# Mutating a minibinder against a Chitinophaga SCP domain

The target is an SCP domain-containing protein from Chitinophaga, and the sequence used may represent a single domain. Its binding site centres on a strand available for backbone pairing, flanked by loops bearing aromatic and aliphatic side chains and by a helical surface.

Target sequence: MNNPVNQLLLLDLINNVRAKGCDCGDTIMGPAPAIRWNKSLERAAYLHSTDMDTRNYFAHTDKDGKNAGYRISSMGYPWQAWGENIALGILTERTVVDGWSKSPVHCRVLMNPKFTEMGVAKVGNFWTQELASPKSVVH

Starting sequence of the 78-residue minibinder: MEIYENFSEEELKLIAKALKEGKQVFVQLDEDDEEGYEKFVDALYSVLTPEDAEEVKNWGYKDVVIFIANKYGLISLI

Structure prediction before any mutation:
């Protein structure tokens, strides 16, 4: 996997937004707990950005009908909840996070307190963020 | 920054002007709205150089949006 994103910078940017709360347009979302990086979510994000770049499309659902939940499961992550933000264009870590935080629907994904982990990848000009929380193991 | 969604004719003119000036513009397009993509692309054809317009003249509208995002200041969020 050749993922050029600055992981530590993205964690800092996202957790600063989550810690302060965010005006998500029609909804003011209060602070959410800090999120951690997860390698399986990063691989799922990388898979999607690679597929969009290779097959030349820009959508959450791929051309085979697979969504982010499927991709996250395929990387071995047993999700209880998931969310996805994508972006296309010439961006940096700072500008992509700023763009997502200022778009109401993407802001609500960023600020969802159910998510505990994330991964971000960039392939070409396609950015993908996968966010999730894992299933509880009960015995 | 301002994120454009549900574009009016006035907003489409502002987007085209900004892109012609080399500025970045953030948009949110509905991935299932074929007519929205068509309207958006038709309004932005004047942004393209003659060479770029010739290259994409027979492309699908979603493919033209990807082309514009890769070469001009358009940023698309979904």
């Amino acid at each position: 996997m050749n993922n050029p994103v600055n992981q530590l910078l993205l964690l800092d940017l996202i957790n600063n937004v989550r810690a302060k709360g965010c005006d998500c347009g029609d909804t003011i979302m209060g602070p959410a707990p800090a999120i951690r990086w997860n390698k399986s979510l990063e691989r799922a994000a990388y898979l999607h950005s690679t597929d969009m770049d290779t097959r030349n499309y820009f959508a959450h659902t791929d051309k085979d009908g697979k969504n982010a939940g499927y991709r996250i499961s395929s990387m071995g992550y047993p999700w209880q909840a998931w969310g996805e933000n994508i972006a296309l264009g010439i961006l940096t870590e700072r500008t992509v996070v700023d763009g997502w935080s200022k778009s109401p629907v993407h802001c609500r994904v960023l600020m969802n307190p159910k998510f505990t982990e994330m991964g971000v990848a960039k392939v070409g000009n396609f950015w993908t963020q996968e966010l999730a929380s894992p299933k509880s193991v009960v015995h | 920054m301002e994120i454009y969604e549900n574009f009016s004719e006035e907003e489409l003119k502002l987007i085209a002007k900004a892109l012609k000036e080399g500025k970045q513009v953030f948009v949110q397009l509905d991935e299932d709205d074929e007519e929205g993509y068509e309207k958006f692309v038709d309004a932005l054809y004047s942004v393209l150089t003659p060479e770029d317009a010739e290259e994409v003249k027979n492309w699908g509208y979603k493919d033209v949006v990807i082309f514009i995002a890769n070469k001009y200041g358009l940023i698309s969020l979904i």

All structures and outcomes here are computed rather than measured, with the effect of each mutation inferred from a predicted complex.

Initially, the binder's second strand, Ile75 to Ile78, pairs with target Ile86 and Leu88. Its fourth helix lies against target Asn56, Tyr57, Phe58, Leu88 and Asn125, while its N-terminus and first strand cover the region around target Gly99 and Ser103. Each mutant of the binder is compared with the parent sequence, meaning the best design so far.

## 1. F26Y/E31Q

F26Y/E31Q is a probable large impairment of binding. Binder Tyr26 keeps the phenylalanine's contacts with target Leu91 and Gly99 and adds a hydrogen bond to the Thr95 backbone. Binder Gln31 still bonds to the target His60 backbone but leaves Ala59. These modest changes do not explain the loss, and neither mutation is kept.

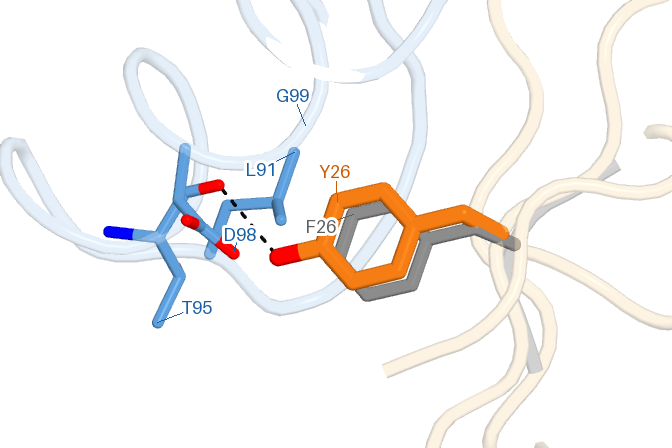
F26Y beside target Leu91, Thr95 and Gly99, with the old side chain gray, the new one orange and target residues blue. In every panel, a dashed line is a polar contact in that particular model; some don't hold up in repeat predictions, and the text doesn't count them.

## 2. I3L/D63Y

Swapping in I3L/D63Y is predicted to leave a far weaker binder. In the parent sequence, loop residue Ile3 rests on target Ser103, and Asp63 of the binder's fourth helix grazes target Asn56. The mutant cannot be placed reliably, so the cause remains unresolved.

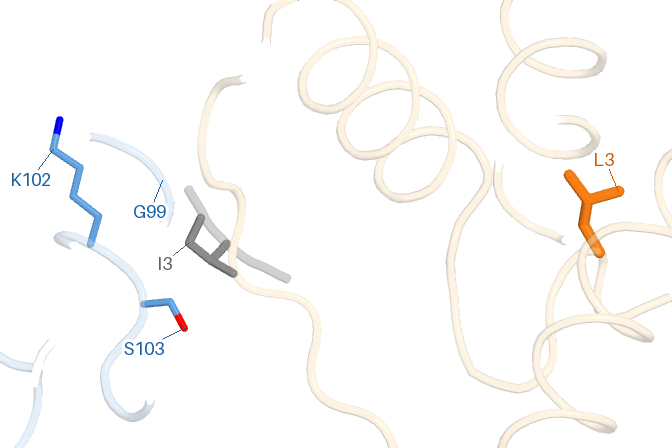
I3L, laid onto the earlier design's pose, near target Gly99, Lys102 and Ser103.

## 3. N70L/I78T

N70L/I78T can be called a heavy loser for predicted binding. Binder Asn70 originally hydrogen-bonds to target Asn125, while the binder's terminal Ile78 nestles against target Phe58, Ala59 and Ile86. No dependable complex emerges. Removing a polar partner or making a hydrophobic contact more polar could each be responsible.

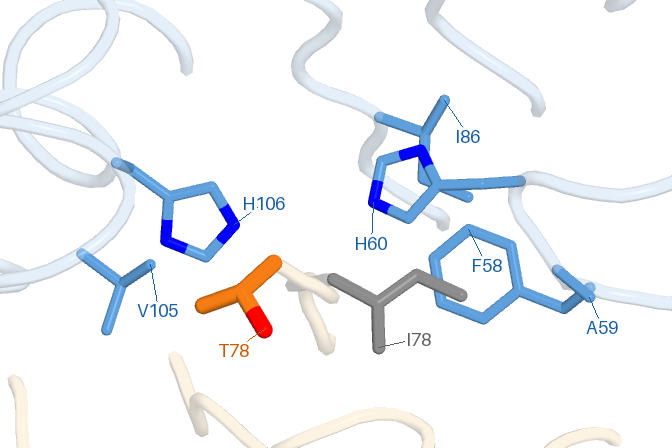
I78T among target Phe58, Ala59, His60, Ile86 and His106.

## 4. E31R/I75V

The E31R/I75V change hurts modelled binding. Binder Arg31 bonds to the backbone of target Phe58 instead of His60. The shorter Val75 retains target Leu91 but loses Gly89, and binder Leu77 loses target Gly99. Charge reversal and thinner packing are both plausible causes.

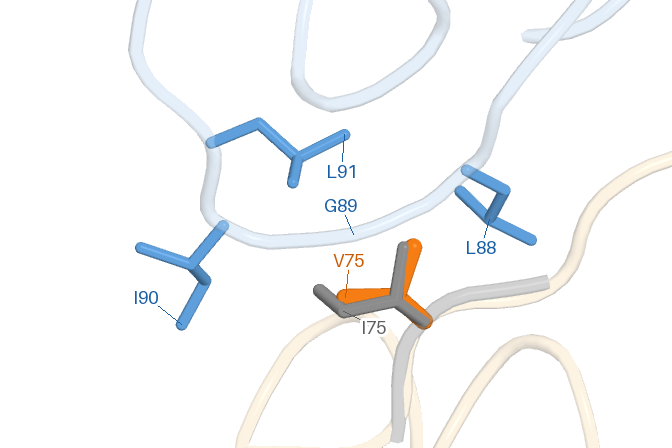
I75V alongside target Leu88, Gly89, Ile90 and Leu91.

## 5. I3V/S76L

Predicted affinity following I3V/S76L turns out higher, and both mutations enter the parent sequence. Binder Leu76 preserves the serine's contact with target Phe58 and backbone pairing with Leu88, and now also packs against Leu88, as suits a larger hydrophobic side chain. Binder Val3 reaches target Lys102 as well as Ser103.

Elsewhere, binder Glu5 gains target Pro104, and binder Gln28 trades target Ser103 and His106 for Val105. Neither mutation can be credited alone.

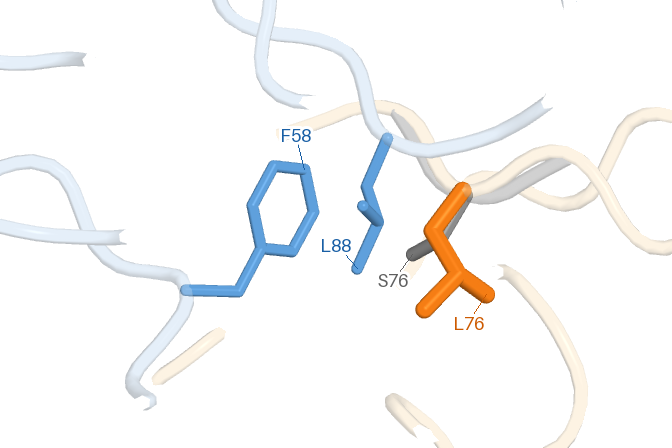
S76L beside target Phe58 and Leu88.

## 6. E5L/N70W

The E5L/N70W mutant is expected to bind less strongly than the parent sequence. Binder Leu5 stays on target Pro104, but Trp70 merely leans on target Asn125, where asparagine made a hydrogen bond. Binder Asp63 and Ile66 also lose target Asn56, suggesting that the bulky indole disturbs the fourth helix.

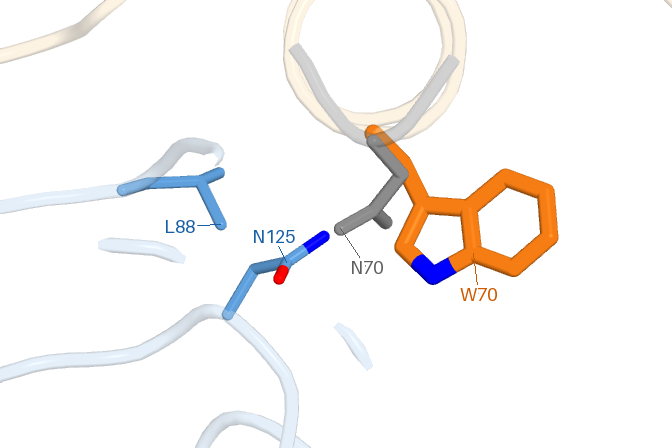
N70W near target Leu88 and Asn125.

## 7. E5K/G36A

E5K/G36A is a probable wash for binding. Binder Lys5 gives up the glutamate's contact with target Pro104, and position 36, in the binder's second helix, has no lasting target contact with either residue. The glutamate's contact thus appears to contribute little, and the parent sequence stands.

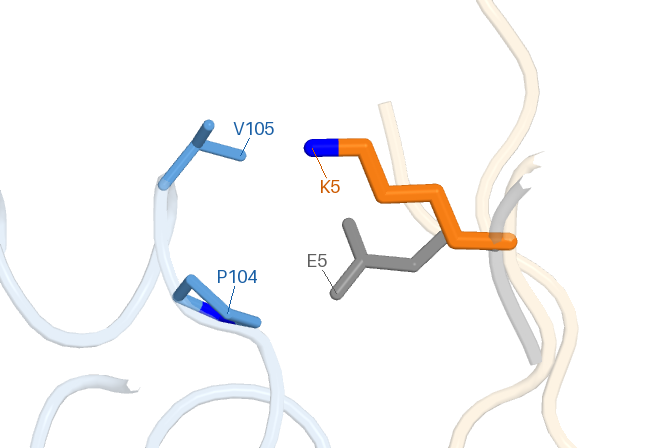
E5K near target Pro104 and Val105.

## 8. E5Y

Swapping in E5Y is predicted to give a stronger binder, and the mutation is carried forward. Binder Tyr5 meets target Pro104 as glutamate did, but an aromatic face probably suits the proline ring better. Binder Val3 gains target Gly99, binder Phe26 gains target Thr95, and binder Gln28 recovers its hydrogen bond to target Ser103, although the bond from binder Asp63 to target Asn56 disappears.

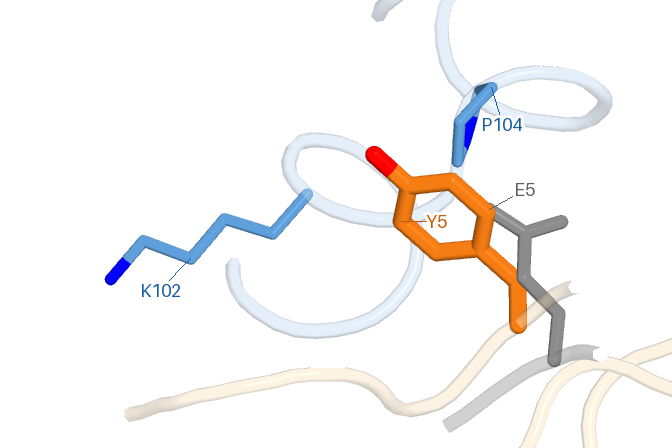
E5Y beside target Lys102 and Pro104.

## 9. E31A/A69S

E31A/A69S can be called neutral for predicted binding and is not kept. Binder Ala31 loses the hydrogen bond to target His60. Binder Ser69 exchanges the alanine's contact with target Leu88 for Gly89 and bonds to the Ile90 backbone, which binder Gln24 releases. Gains and losses may cancel, or each may be small.

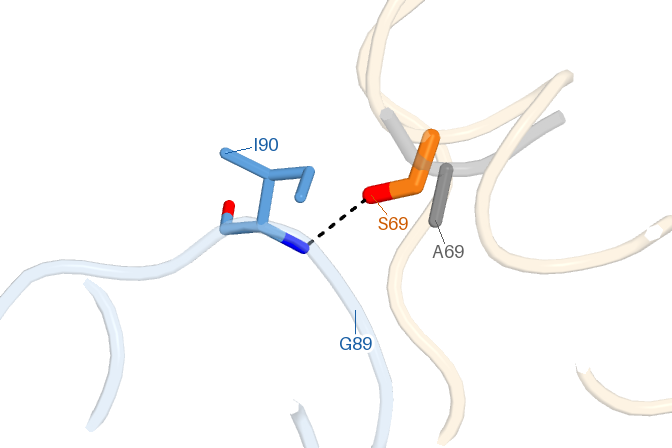
A69S near target Gly89 and Ile90, with the old binder laid onto the new pose.

## 10. Y5F/N70T

The Y5F/N70T change severely hurts computed binding. Binder Phe5 remains on target Pro104, whereas Thr70 loses the hydrogen bond to target Asn125, and binder Ile66 loses target Asn56. Every mutant replacing binder Asn70 has fared badly, which implicates that residue, although none isolates it and the missing tyrosine hydroxyl may also matter.

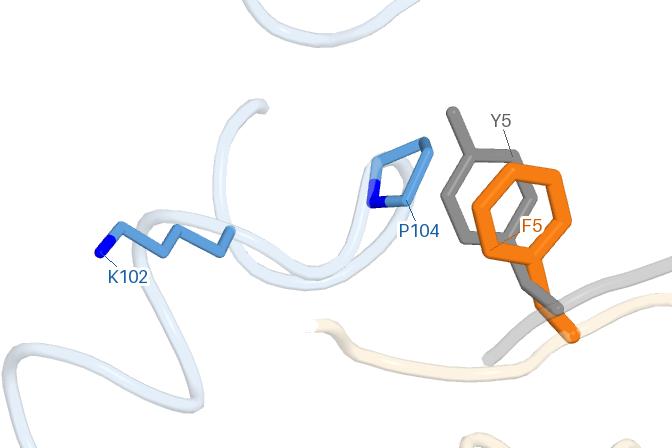
Y5F beside target Lys102 and Pro104.

## 11. S8T

Predicted affinity following S8T turns out essentially unchanged. Neither serine nor threonine in this binder loop steadily engages the target, so the added methyl group presumably has little to act on. Serine stays.

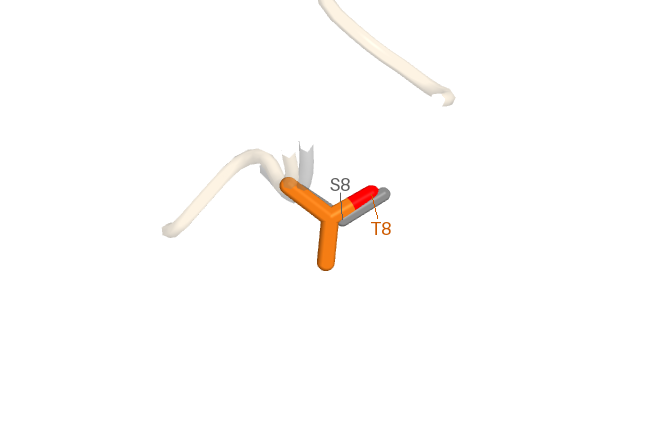
S8T, with no target residue close enough to be drawn.

## 12. E31K

The E31K mutant is modelled to bind less strongly than the parent sequence. Binder Glu31 touches target His60 and bonds to its backbone, while lysine finds no stable partner. Since alanine is tolerated here, at least alongside A69S, positive charge may matter more than the lost contact, a reading that also fits the arginine mutant.

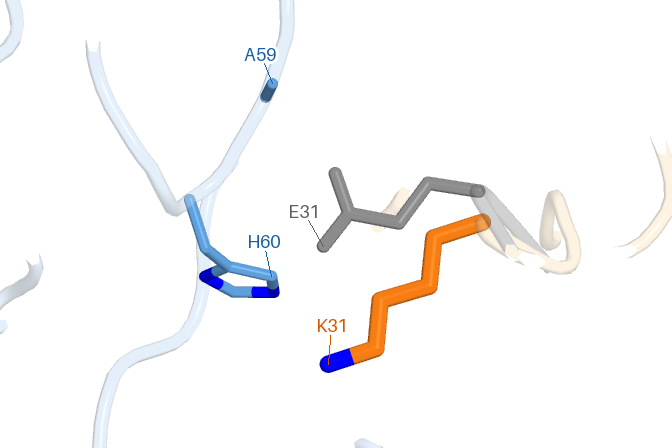
E31K near target Ala59 and His60.

## 13. I78V

I78V is a probable wash for binding and is not adopted. Binder Val78 retains packing with target Phe58 and Ile86 and backbone hydrogen bonds to His60 and His106, though backbone pairing with Ile86 lapses. A smaller branched hydrophobic residue apparently suffices.

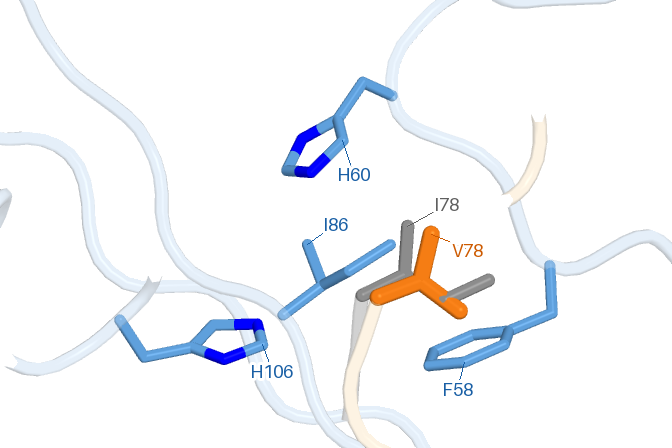
I78V among target Phe58, His60, Ile86 and His106.

## 14. I66F/L76I

Swapping in I66F/L76I is expected to leave a much weaker binder. Both positions keep their partners: target Asn56, Tyr57, Phe58 and Leu88 for binder Phe66, and target Phe58 and Leu88 for binder Ile76. Binder Gln28 loses its bond to the target Val105 backbone. The contacts hardly explain so large a drop, but this shared hydrophobic patch may be sensitive to side-chain shape.

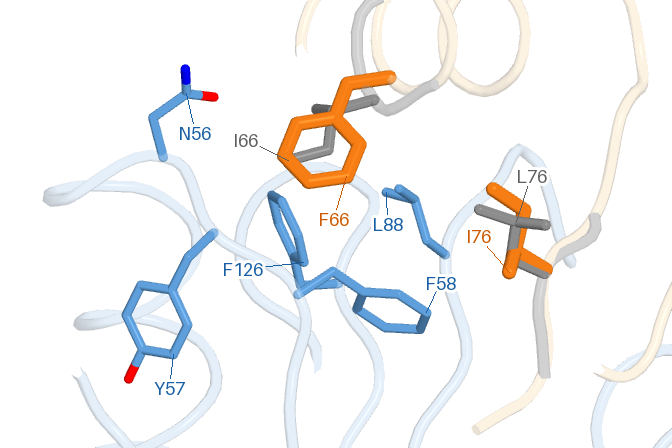
I66F/L76I beside target Asn56, Tyr57, Phe58, Leu88 and Phe126.

## 15. M1W

M1W can be called a loser for predicted binding. Binder Met1 lies along target Thr95, Asp98 and Gly99, with its backbone bonded to Lys102. Tryptophan gains a hydrogen bond to target Asp98 but forfeits Thr95 and the bond to Lys102. Flexible methionine may follow this helical surface better than a rigid ring.

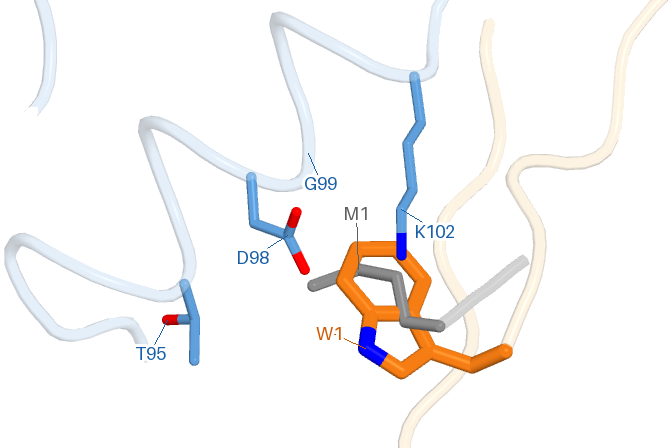
M1W against target Thr95, Asp98, Gly99 and Lys102.

## 16. Y45W

The Y45W change hurts modelled binding. Neither residue at this position in the binder's second helix makes a persistent target contact, yet binder Ile66 loses target Asn56. Direct contacts offer no explanation, though an effect through the binder's fold is possible.

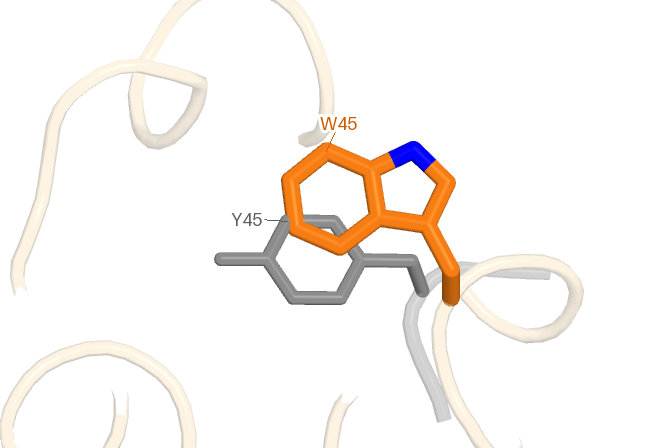
Y45W, with no target residue near enough to show.

## 17. I75R/L77Y

Computed affinity following I75R/L77Y turns out far lower. In the parent sequence, Ile75 covers target Gly89, Ile90 and Leu91, and Leu77 sits against target Ala87 and Gly99. The mutant has no trustworthy docked arrangement. Charge at the first position or bulk at the second could unseat the pairing strand.

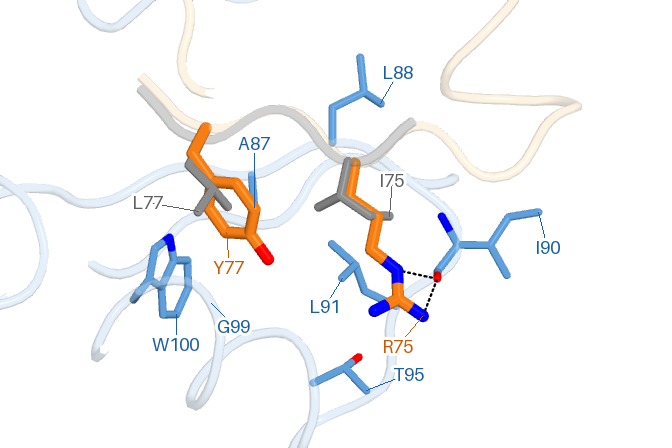
I75R/L77Y near target Ala87, Ile90, Leu91, Gly99 and Trp100.

## 18. Q24M/D63P

The Q24M/D63P mutant is predicted to bind about as strongly as the parent sequence, which is retained. Binder Met24 cannot make the glutamine's hydrogen bond to the target Ile90 backbone, and binder Pro63, like aspartate, only brushes target Asn56. Both original side chains appear dispensable.

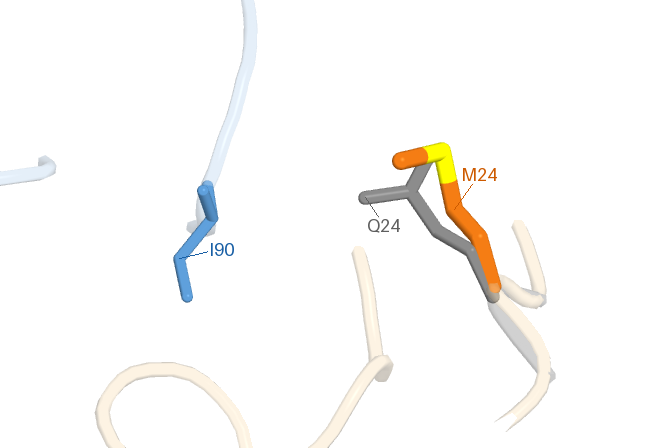
Q24M beside target Ile90.

## 19. L77H

L77H is a probable large impairment of binding. Binder His77 keeps target Ala87 but exchanges Gly99 for Trp100 and His106, while binder Phe26, Gln28 and Glu31 all lose contacts. A polar ring seems poorly suited to the leucine's nonpolar seat, consistent with the earlier tyrosine mutant.

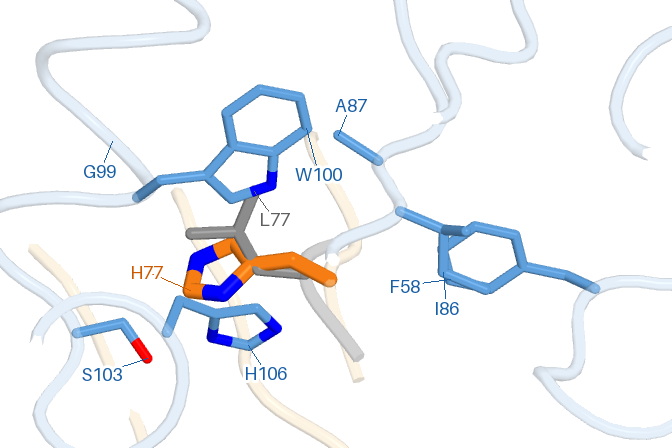
L77H among target Ala87, Gly99, Trp100 and His106.

## What the target asks of a binder

The best design is I3V/E5Y/S76L, which has a confidently modelled interface and is predicted to bind far better than the starting design.

Final sequence: MEVYYNFSEEELKLIAKALKEGKQVFVQLDEDDEEGYEKFVDALYSVLTPEDAEEVKNWGYKDVVIFIANKYGLILLI

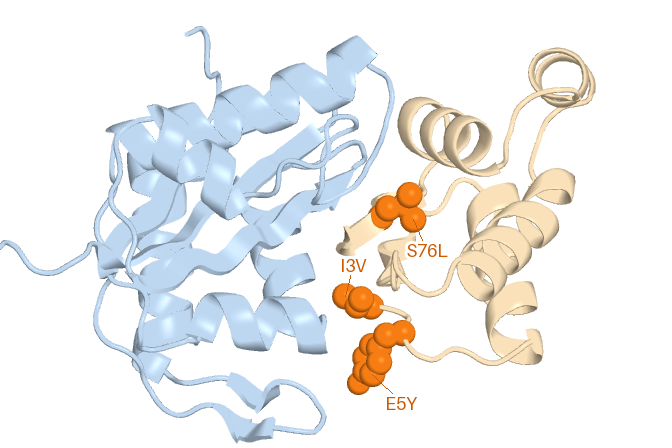
The final complex, with the target pale blue, the binder pale orange and the I3V/E5Y/S76L side chains as orange spheres.

The predictions favor an aliphatic binder strand paired with target Ile86 and Leu88. Along it, Ile75 covers the target's Gly89 to Leu91 loop, Leu76 meets target Phe58 and Leu88, Leu77 fits against target Ala87 and Gly99, and isoleucine or valine serves at position 78. On one flank, they favor binder Ile66 over target Phe58 and Leu88, with binder Asn70 bonded to target Asn125. On the other, they favor binder Met1, Val3 and Phe26 around target Gly99 and binder Tyr5 on target Pro104. The preferences at binder positions 3, 26, 66, 70, 75 and 76 rest on paired mutations and are less certain.

Binder positions 8, 24, 36 and 63 appear more forgiving. The predictions argue against polar rings at 77, positive charge at 31 and tryptophan at 1 or 45, and more tentatively against replacing Asn70 or reshaping Ile66 and Leu76 together.